The target is a bacterial NAD(+)–rifampin ADP-ribosyltransferase.

Target sequence: MTGPFLHGTRAAFAPGDLVLPGRPSHFRPERPLMHVYFTTRPEAAAWGAELAAALALEAADPPEARVYEVEPTGPFEDDPNVTDKKFPGNPTRSYRSRAPLRVVGEVSDWPRHSPKELEVMLTGLARLRAQGLDVVYD

Starting nanobody, numbered sequentially along the chain: QVQLVESGGGLVQAGGSLRLSCAASGSIYVINIMGWYRQAPGKERELVAAIAIFDGGTYYADSVKGRFTISRDNAKNTVYLQMNSLKPEDTAVYYCAAKLMFSRLSYWGQGTQVTVSS

The predicted pose of the binder on its target:
């Protein structure tokens, strides 16, 4: 398993900071997350950052999407929200941990998705939620 | 919901090639992973290859690495499996499968037969 490990977010961090579990969920804000999430794939981290920022659209000035290089501080497992047991190869190379992530530094050159790609994703997630078919594993 | 339709199966001699297609329709914008399983007679269904639709990450079973390539065409909502250097042990029904992001829902196609003769 080779890095770097990446974490997409709307929160601002400095090197040496810890990304702690227990933050409010972007999808279910009333339920704190029991895990922190990360990936070795820049495009997956980009989605994490872009969705985190986009789901805060009520702000007069939307928060900035950010990607950080991180190091996990404890055990981690495949992220069931973006893969499942049917696809055990974890093609998204996405993970979660109950232990904090240590921030190494901000990644400035990460791949952005087009506004159209983001709109399509957000529309699809909204339709899934409206039908009661959304499930967040945490 | 999501419908998956496979095509491209058939009979081919060992050493030959086939390209399978899986076209997705319906509520396709939250499909996160698509892939191919296969099931030979008397054997369990096994994952052959998978692709993460949104980031392009791939997985291959060891038995097919270097011979099979999974790819996507997001404009056509279609995933392909290019199968080269086919062997008799590749004979199976190949099933397309898809998983939705942030959901328990996953879908299967009806399968397409691939037969590789000696």
């Amino acid at each position: 398993m080779t890095g770097p490990f990446l974490h997409g977010t709307r929160a601002a961090f400095a090197p040496g900071d810890l990304v702690l579990p227990g933050r409010p969920s972007h999808f279910r804000p009333e339920r704190p997350l029991m895990h922190v999430y990360f990936t070795t794939r820049p495009e997956a981290a980009a989605w994490g950052a872009e969705l985190a920022a986009a789901l805060a659209l009520e702000a007069a000035d939307p928060p900035e999407a950010r990607v950080y290089e991180v190091e996990p501080t404890g055990p981690f497992e495949d992220d069931p929200n973006v893969t499942d047991k049917k696809f055990p190869g974890n093609p998204t190379r996405s993970y979660r941990s109950r232990a904090p992530l240590r921030v190494v530094g901000e990644v400035s050159d990460w791949p952005r998705h087009s506004p159209k790609e983001l709109e399509v994703m957000l529309t699809g997630l909204a339709r899934l939620r409206a039908q009661g078919l959304d499930v967040v594993y945490d | 919901q999501v419908q998956l339709v496979e095509s491209g199966g058939g009979l081919v001699q060992a050493g030959g090639s086939l390209r399978l297609s899986c076209a997705a329709s319906g509520s396709i914008y939250v499909i996160n992973i698509m892939g191919w399983y296969r099931q030979a007679p008397g054997k369990e269904r096994e994952l052959v290859a998978a692709i993460a639709i949104f980031d392009g990450g791939t997985y291959y079973a060891d038995s097919v690495k270097g011979r099979f390539t999974i790819s996507r065409d997001n404009a056509k909502n279609t995933v392909y499996l290019q199968m080269n250097s086919l062997k008799p042990e590749d004979t199976a029904v190949y099933y397309c499968a898809a998983k939705l992001m942030f959901s328990r829902l996953s879908y299967w196609g009806q399968g397409t037969q691939v037969t590789v003769s000696s």

All structures and binding effects described here are computed predictions, not laboratory measurements.

The first mutant carries N32S in the binder's CDR1. The starting design has no reliable placement on the target, so N32 has no assignable contacts. Predicted affinity rises sharply, and the mutant becomes the incumbent, the design on which further edits are made. S32 rests against target V82 and hydrogen-bonds to its backbone. A short hydroxyl side chain probably fits this close approach better than the longer amide.

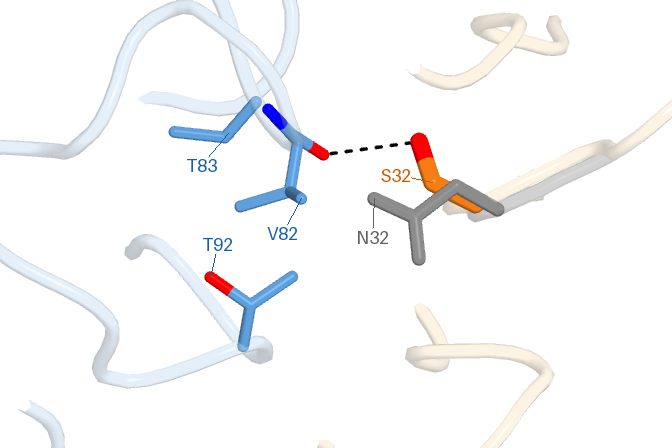
N32S beside target V82, T83 and T92, with the old side chain gray, the new one orange and target residues blue. Throughout, dashed lines are the polar contacts of just the one model drawn; some don't hold up in repeat predictions, and the text doesn't count them.

I33W enlarges the neighboring binder residue, which nestles among target T83, F87, P91 and T92. The edit is predicted to be strongly deleterious and is dropped. With tryptophan, the complex has no dependable arrangement. Both side chains are hydrophobic, so the likely difficulty is shape: a broad, rigid indole may not fit where isoleucine does.

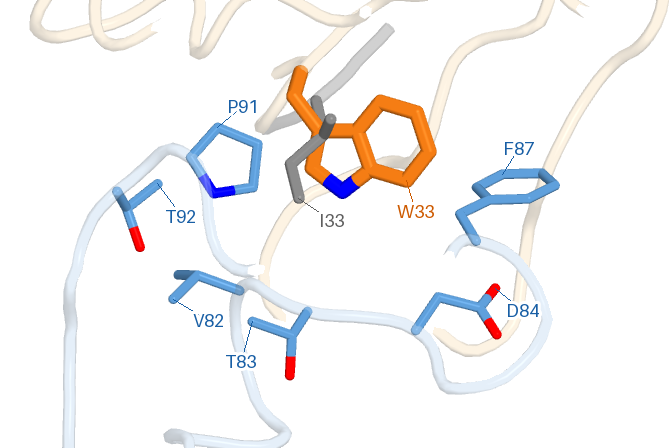
I33W among target V82, T83, D84, F87, P91 and T92.

In CDR3, S106E replaces a serine hydrogen-bonded to target K86. The edit is predicted to be neutral, and the incumbent keeps serine. E106 only grazes the lysine, and binder S103 loses its hydrogen bond to the backbone of target L133. Placing opposite charges near each other does not ensure a salt bridge, particularly when both side chains are flexible.

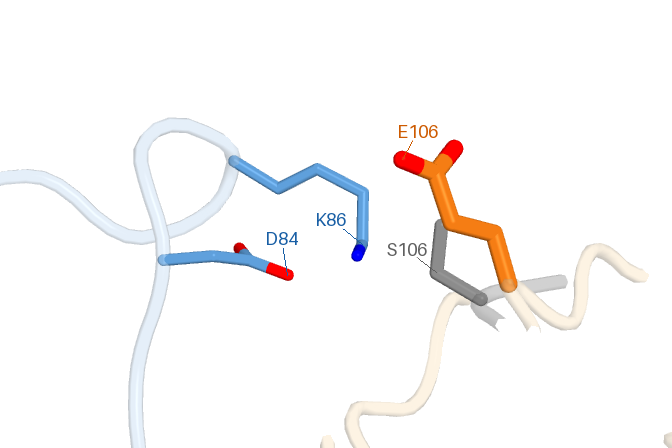
S106E near target D84 and K86.

The next mutant combines V30Q and D55I. Binder V30 lies against target helix residues M121, G124 and L125, while D55 in CDR2 touches target E43 and holds target R41 through a salt bridge and a backbone hydrogen bond. Predicted affinity falls steeply, and neither edit is kept. No credible binding mode remains. Putting an amide on a nonpolar patch and removing a charge partner are both plausible causes, but their effects cannot be separated.

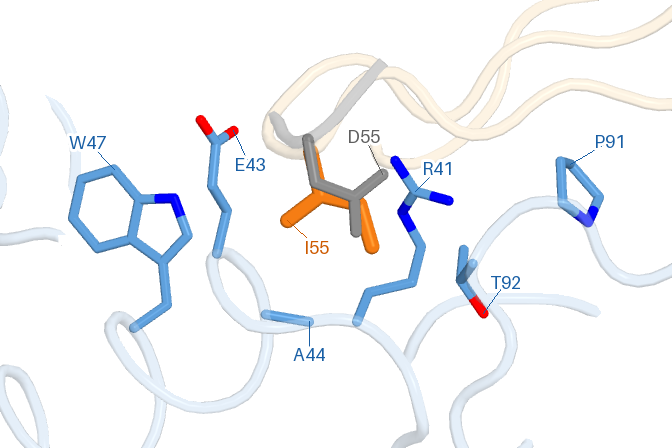
D55I, overlaid on the incumbent's pose, with target R41, E43, A44 and W47.

S27T and Y29L are made together in CDR1. Binder S27 has no persistent partner, whereas Y29 leans on target R127 and hydrogen-bonds to target Q131. This mutant is a better predicted binder and becomes the incumbent. L29 makes no lasting contact, but T27 gains a backbone hydrogen bond to target R127, and binder I28 settles against target R127 and L128. Elsewhere, binder K99 leaves target F87. The loop may sit more favorably along the helix, although neither edit can be credited alone.

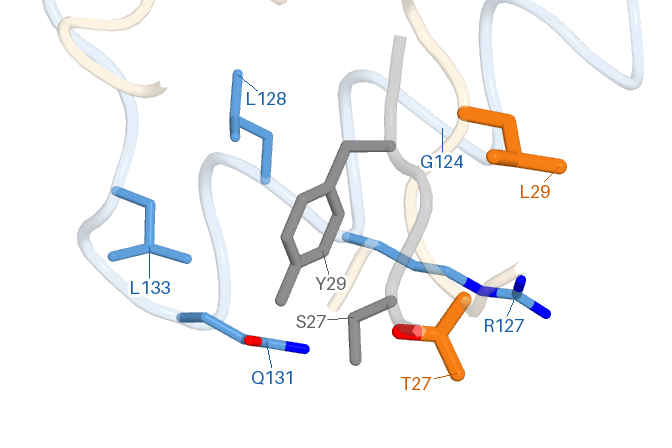
S27T and Y29L beside target G124, R127, L128 and Q131.

Another mutant brings together T58L, F102Q and R104V. Binder T58 only brushes target P91, and R104 lies on target V135 and Y137. Binder F102 fits against target F27, N81 and V136, while its backbone pairs with those of target N81 and V135. The combination is predicted to diminish binding greatly and is discarded. The nanobody can no longer be placed with confidence. Losing two large contact surfaces in CDR3 is a likely cause, though T58L may contribute.

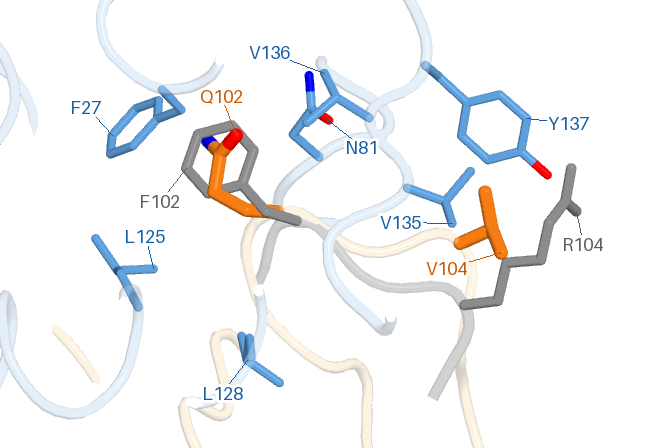
F102Q and R104V with target F27, N81, V135, V136 and Y137.

L100V and F102V shorten two CDR3 residues: the leucine lightly touches target N81 and L128, and the phenylalanine meets target F27, N81 and V136. The result is a poorer predicted binder, so the incumbent stands. V100 still skims L128, and V102 retains both backbone hydrogen bonds and the contacts with F27 and V136, but no longer presses on N81. Other contacts shift, including the loss of binder I28 against target R127. Valine seems able to preserve the backbone pairing while filling the site less fully, with the caveat that two residues have changed.

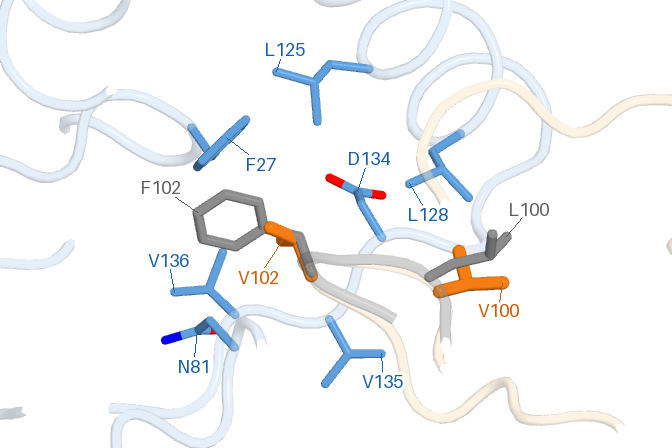
F102V and L100V near target F27, N81, L128, V135 and V136.

G57D is paired with R104W. Binder G57 makes only glancing contact with target R41 and P91, and R104 covers target V135 and Y137. Together the edits are predicted to be severely deleterious, and the pair is not retained. There is no trustworthy complex to inspect. Both mutants that replace R104 so far fare badly, suggesting that its long, flexible side chain matters, but each carries other edits.

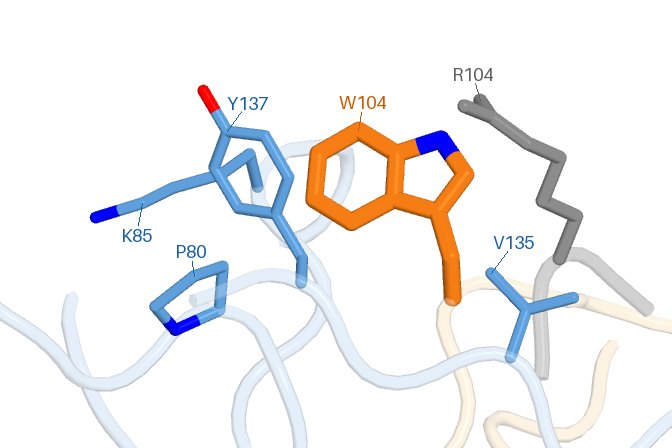
R104W beside target P80, K85, V135 and Y137.

T27S returns the starting residue to a binder position whose backbone hydrogen-bonds to target R127. Predicted affinity is essentially unchanged, and T27 stays. S27 has only a marginal contact with the arginine. Neither the threonine methyl group nor that hydrogen bond appears to count for much, which cautions against attributing the earlier CDR1 gain to them.

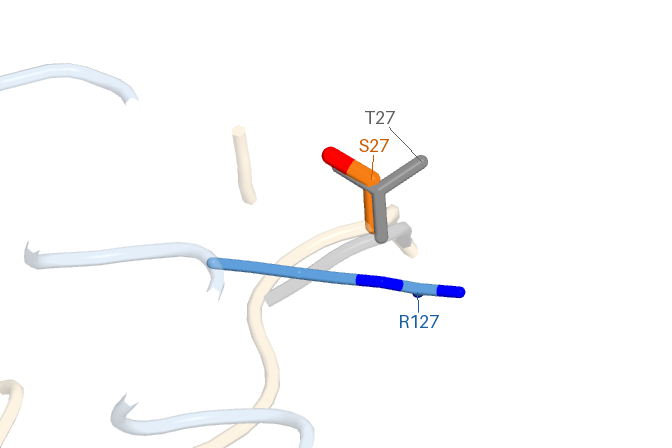
T27S next to target R127.

The following mutant carries L29Y, A52G and G57D. Binder L29 has no regular partner, A52 sits against target P91 and T92, and G57 skims target R41 and P91. The set is predicted to boost binding, and all three edits pass into the incumbent. Y29 contacts target R127 and L128 and recovers its hydrogen bond to target Q131. G52 scarcely reaches P91, but D57 lies against target P91 and R93, pairing backbones with the proline and forming a salt bridge with the arginine.

Binder K99 also regains target F87, while binder D55 shifts toward target E43 and packs less against R41. The new charge pair is an attractive explanation, perhaps helped by the room left at position 52, but no mutant isolates it. G57D is evidently acceptable in this setting, which casts more suspicion on its earlier companion, R104W.

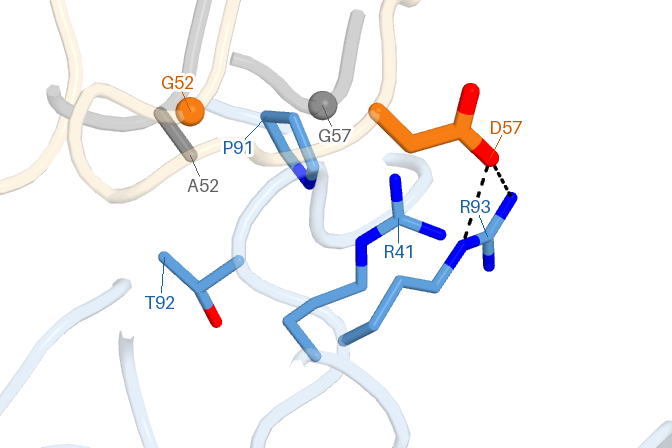
G57D and A52G with target R41, P91, T92 and R93.

D55L and D57S replace both CDR2 aspartates. D55 touches target E43 and makes backbone hydrogen bonds to target R41 and E43, while D57 engages target P91 and R93. Predicted affinity drops a long way, and both aspartates stay. The mutant finds no well-defined position on the target. Serine cannot reproduce the salt bridge to R93, and a hydrophobic residue at 55 again accompanies a large loss. This part of the target probably prefers small acidic partners.

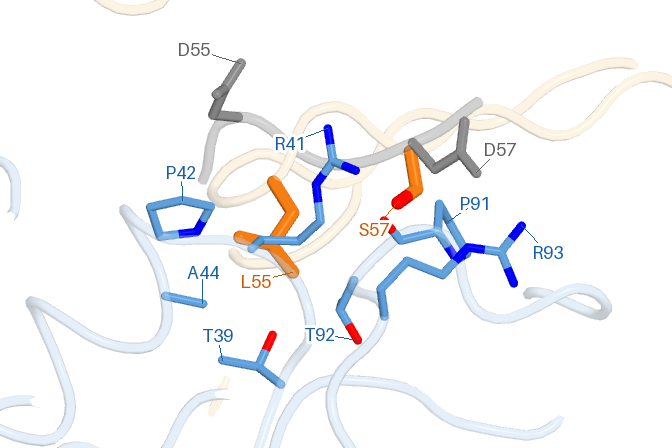
D55L and D57S, overlaid on the incumbent's pose, with target R41, P91, T92 and R93.

M101A and S106H alter CDR3, where the methionine spans target V82 and M121 and the serine now only grazes target K86. This is a much poorer predicted binder, and it is set aside. Its placement is too uncertain to assign contacts. Because position 106 tolerates glutamate in an earlier mutant, the likelier cause is a gap left by truncating methionine, although histidine could bring its own penalty.

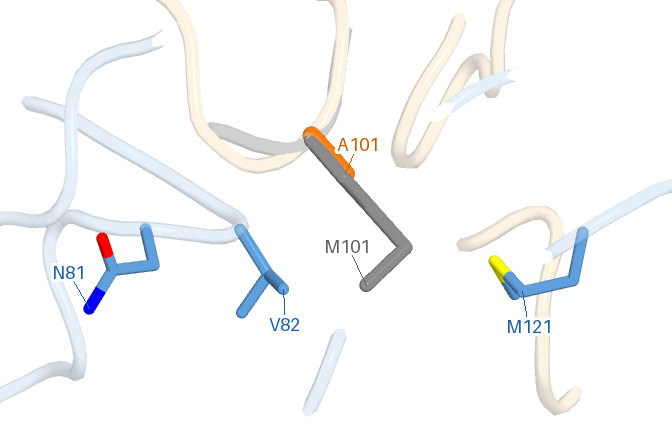
M101A beside target N81, V82 and M121.

I28H, I33L and K99H come as a group. Binder I28 touches target R127, I33 sits among target T83, F87, P91 and T92, and K99 runs along target V82, T83, D84 and F87. The edits are predicted to diminish binding markedly, and none is adopted. H28 still meets R127, but L33 keeps only P91, and H99 makes just faint contacts. Binder framework residue L47 also loses target F87. The target loop bearing F87 seems to need both isoleucine's branching and lysine's reach, though their shares are unknown.

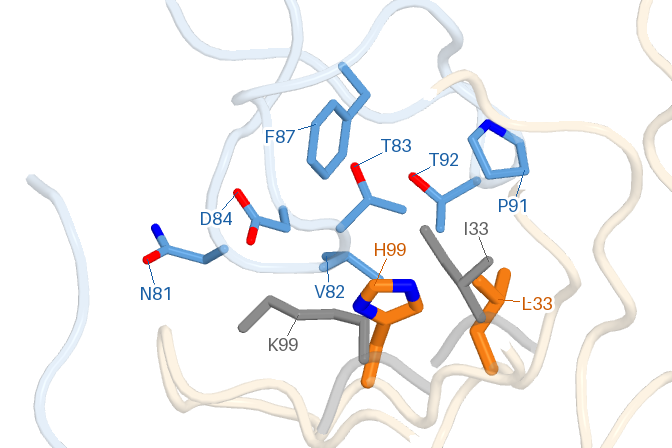
I33L and K99H among target V82, T83, D84, F87, P91 and T92.

A related mutant has I28F, G56K and K99R. Binder I28 rests on target R127, G56 lightly contacts target R41 and P91, and K99 lines target V82, T83, D84 and F87. A large fall in predicted affinity leaves the incumbent in place. F28 keeps R127, and K56 finds no stable partner. R99 retains F87 and gains a salt bridge to target D84 and a hydrogen bond to the backbone of target P80, but gives up V82 and T83.

Meanwhile, binder D55 comes close to the like charge of target E43, and binder D57 loses its backbone pairing with target P91. The new polar bonds may be outweighed by this disturbance of CDR2, to which replacing G56 could contribute.

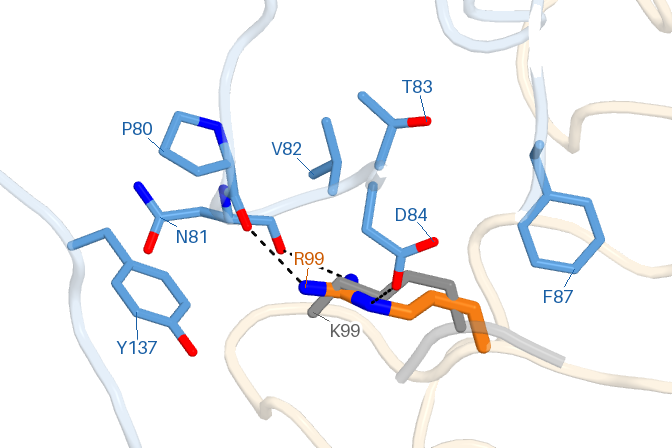
K99R with target P80, V82, T83, D84 and F87.

G52K and G56S add side chains to two CDR2 glycines. Both lie at the edge of contact with target P91, and G56 also brushes target R41. The pair is predicted to be highly deleterious, so the glycines remain. No convincing complex forms. Position 52 accommodates alanine or glycine, so lysine may simply be too large, while position 56 may need a backbone shape that glycine adopts more easily.

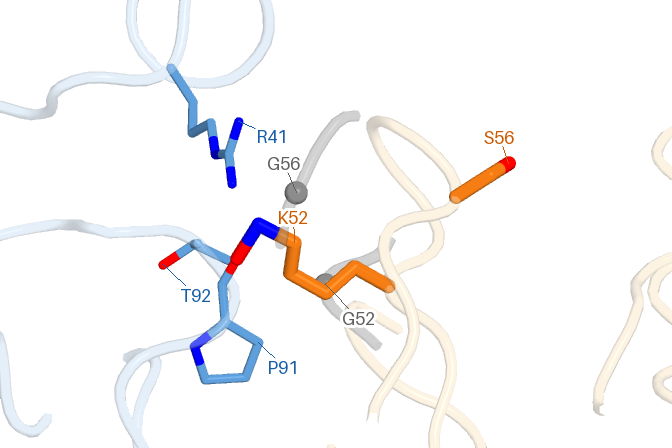
G52K and G56S near target R41, P91 and T92.

S32A is combined with Y59D. Binder S32 touches target V82 and hydrogen-bonds to its backbone, and Y59 lies over target G89. Predicted affinity falls substantially, and neither edit is carried forward. A32 still touches V82 but lacks the hydrogen bond. D59 contacts target P88 and G89, hydrogen-bonds to the backbone of target N90 and forms a salt bridge with target R93. However, binder F54 loses target M121, and binder D55 approaches the negative charge of target E43. The missing hydroxyl or the shifted CDR2 could explain why these added bonds do not pay.

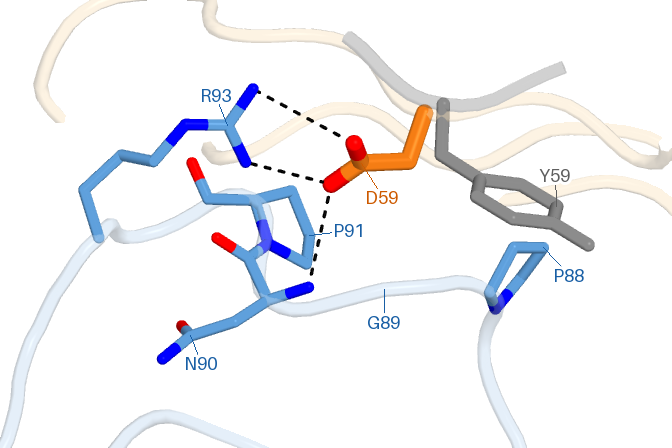
Y59D beside target P88, G89, N90, P91 and R93.

The best design overall is the incumbent carrying S27T, N32S, A52G and G57D, with Y29 restored. It is a far better predicted binder than the starting nanobody, and its interface is modelled with confidence.

Final sequence: QVQLVESGGGLVQAGGSLRLSCAASGTIYVISIMGWYRQAPGKERELVAAIGIFDGDTYYADSVKGRFTISRDNAKNTVYLQMNSLKPEDTAVYYCAAKLMFSRLSYWGQGTQVTVSS

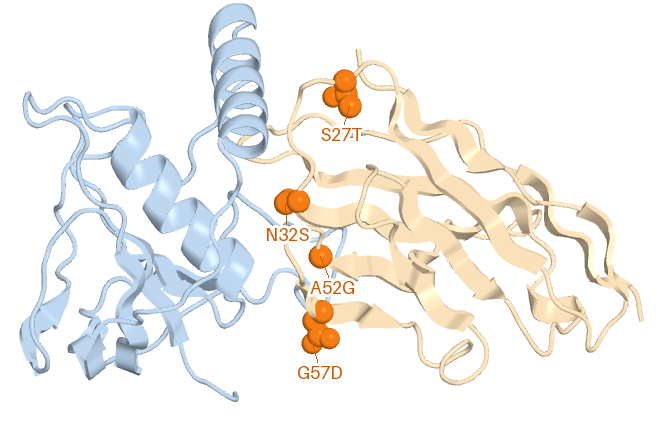
The final complex, with the target pale blue, the binder pale orange and side chains that differ from the start as orange spheres.

The predictions favor a binder fitted closely to the target loop from N81 to R93. Serine at binder position 32, bonded to the backbone of target V82, is the only gain traced to a single edit. Around it, the preferred binder residues are isoleucine at 33 and lysine at 99 against target T83 and F87, and methionine at 101 between target V82 and M121. Binder framework residues Y37, L47 and W108 add contacts along target K86 to P88.

Mostly on the evidence of combined edits, the predictions also favor an aromatic F102 and a long R104 in the binder's CDR3, small residues at 52 and 56, and aspartates at 55 and 57 facing target R41 and R93. Binder positions 27 and 106 allow some variation. Changes to avoid are added bulk at 33 or 52, truncation at 101 or 102, hydrophobic residues at 55, and new salt bridges that come at the expense of existing packing and backbone hydrogen bonds.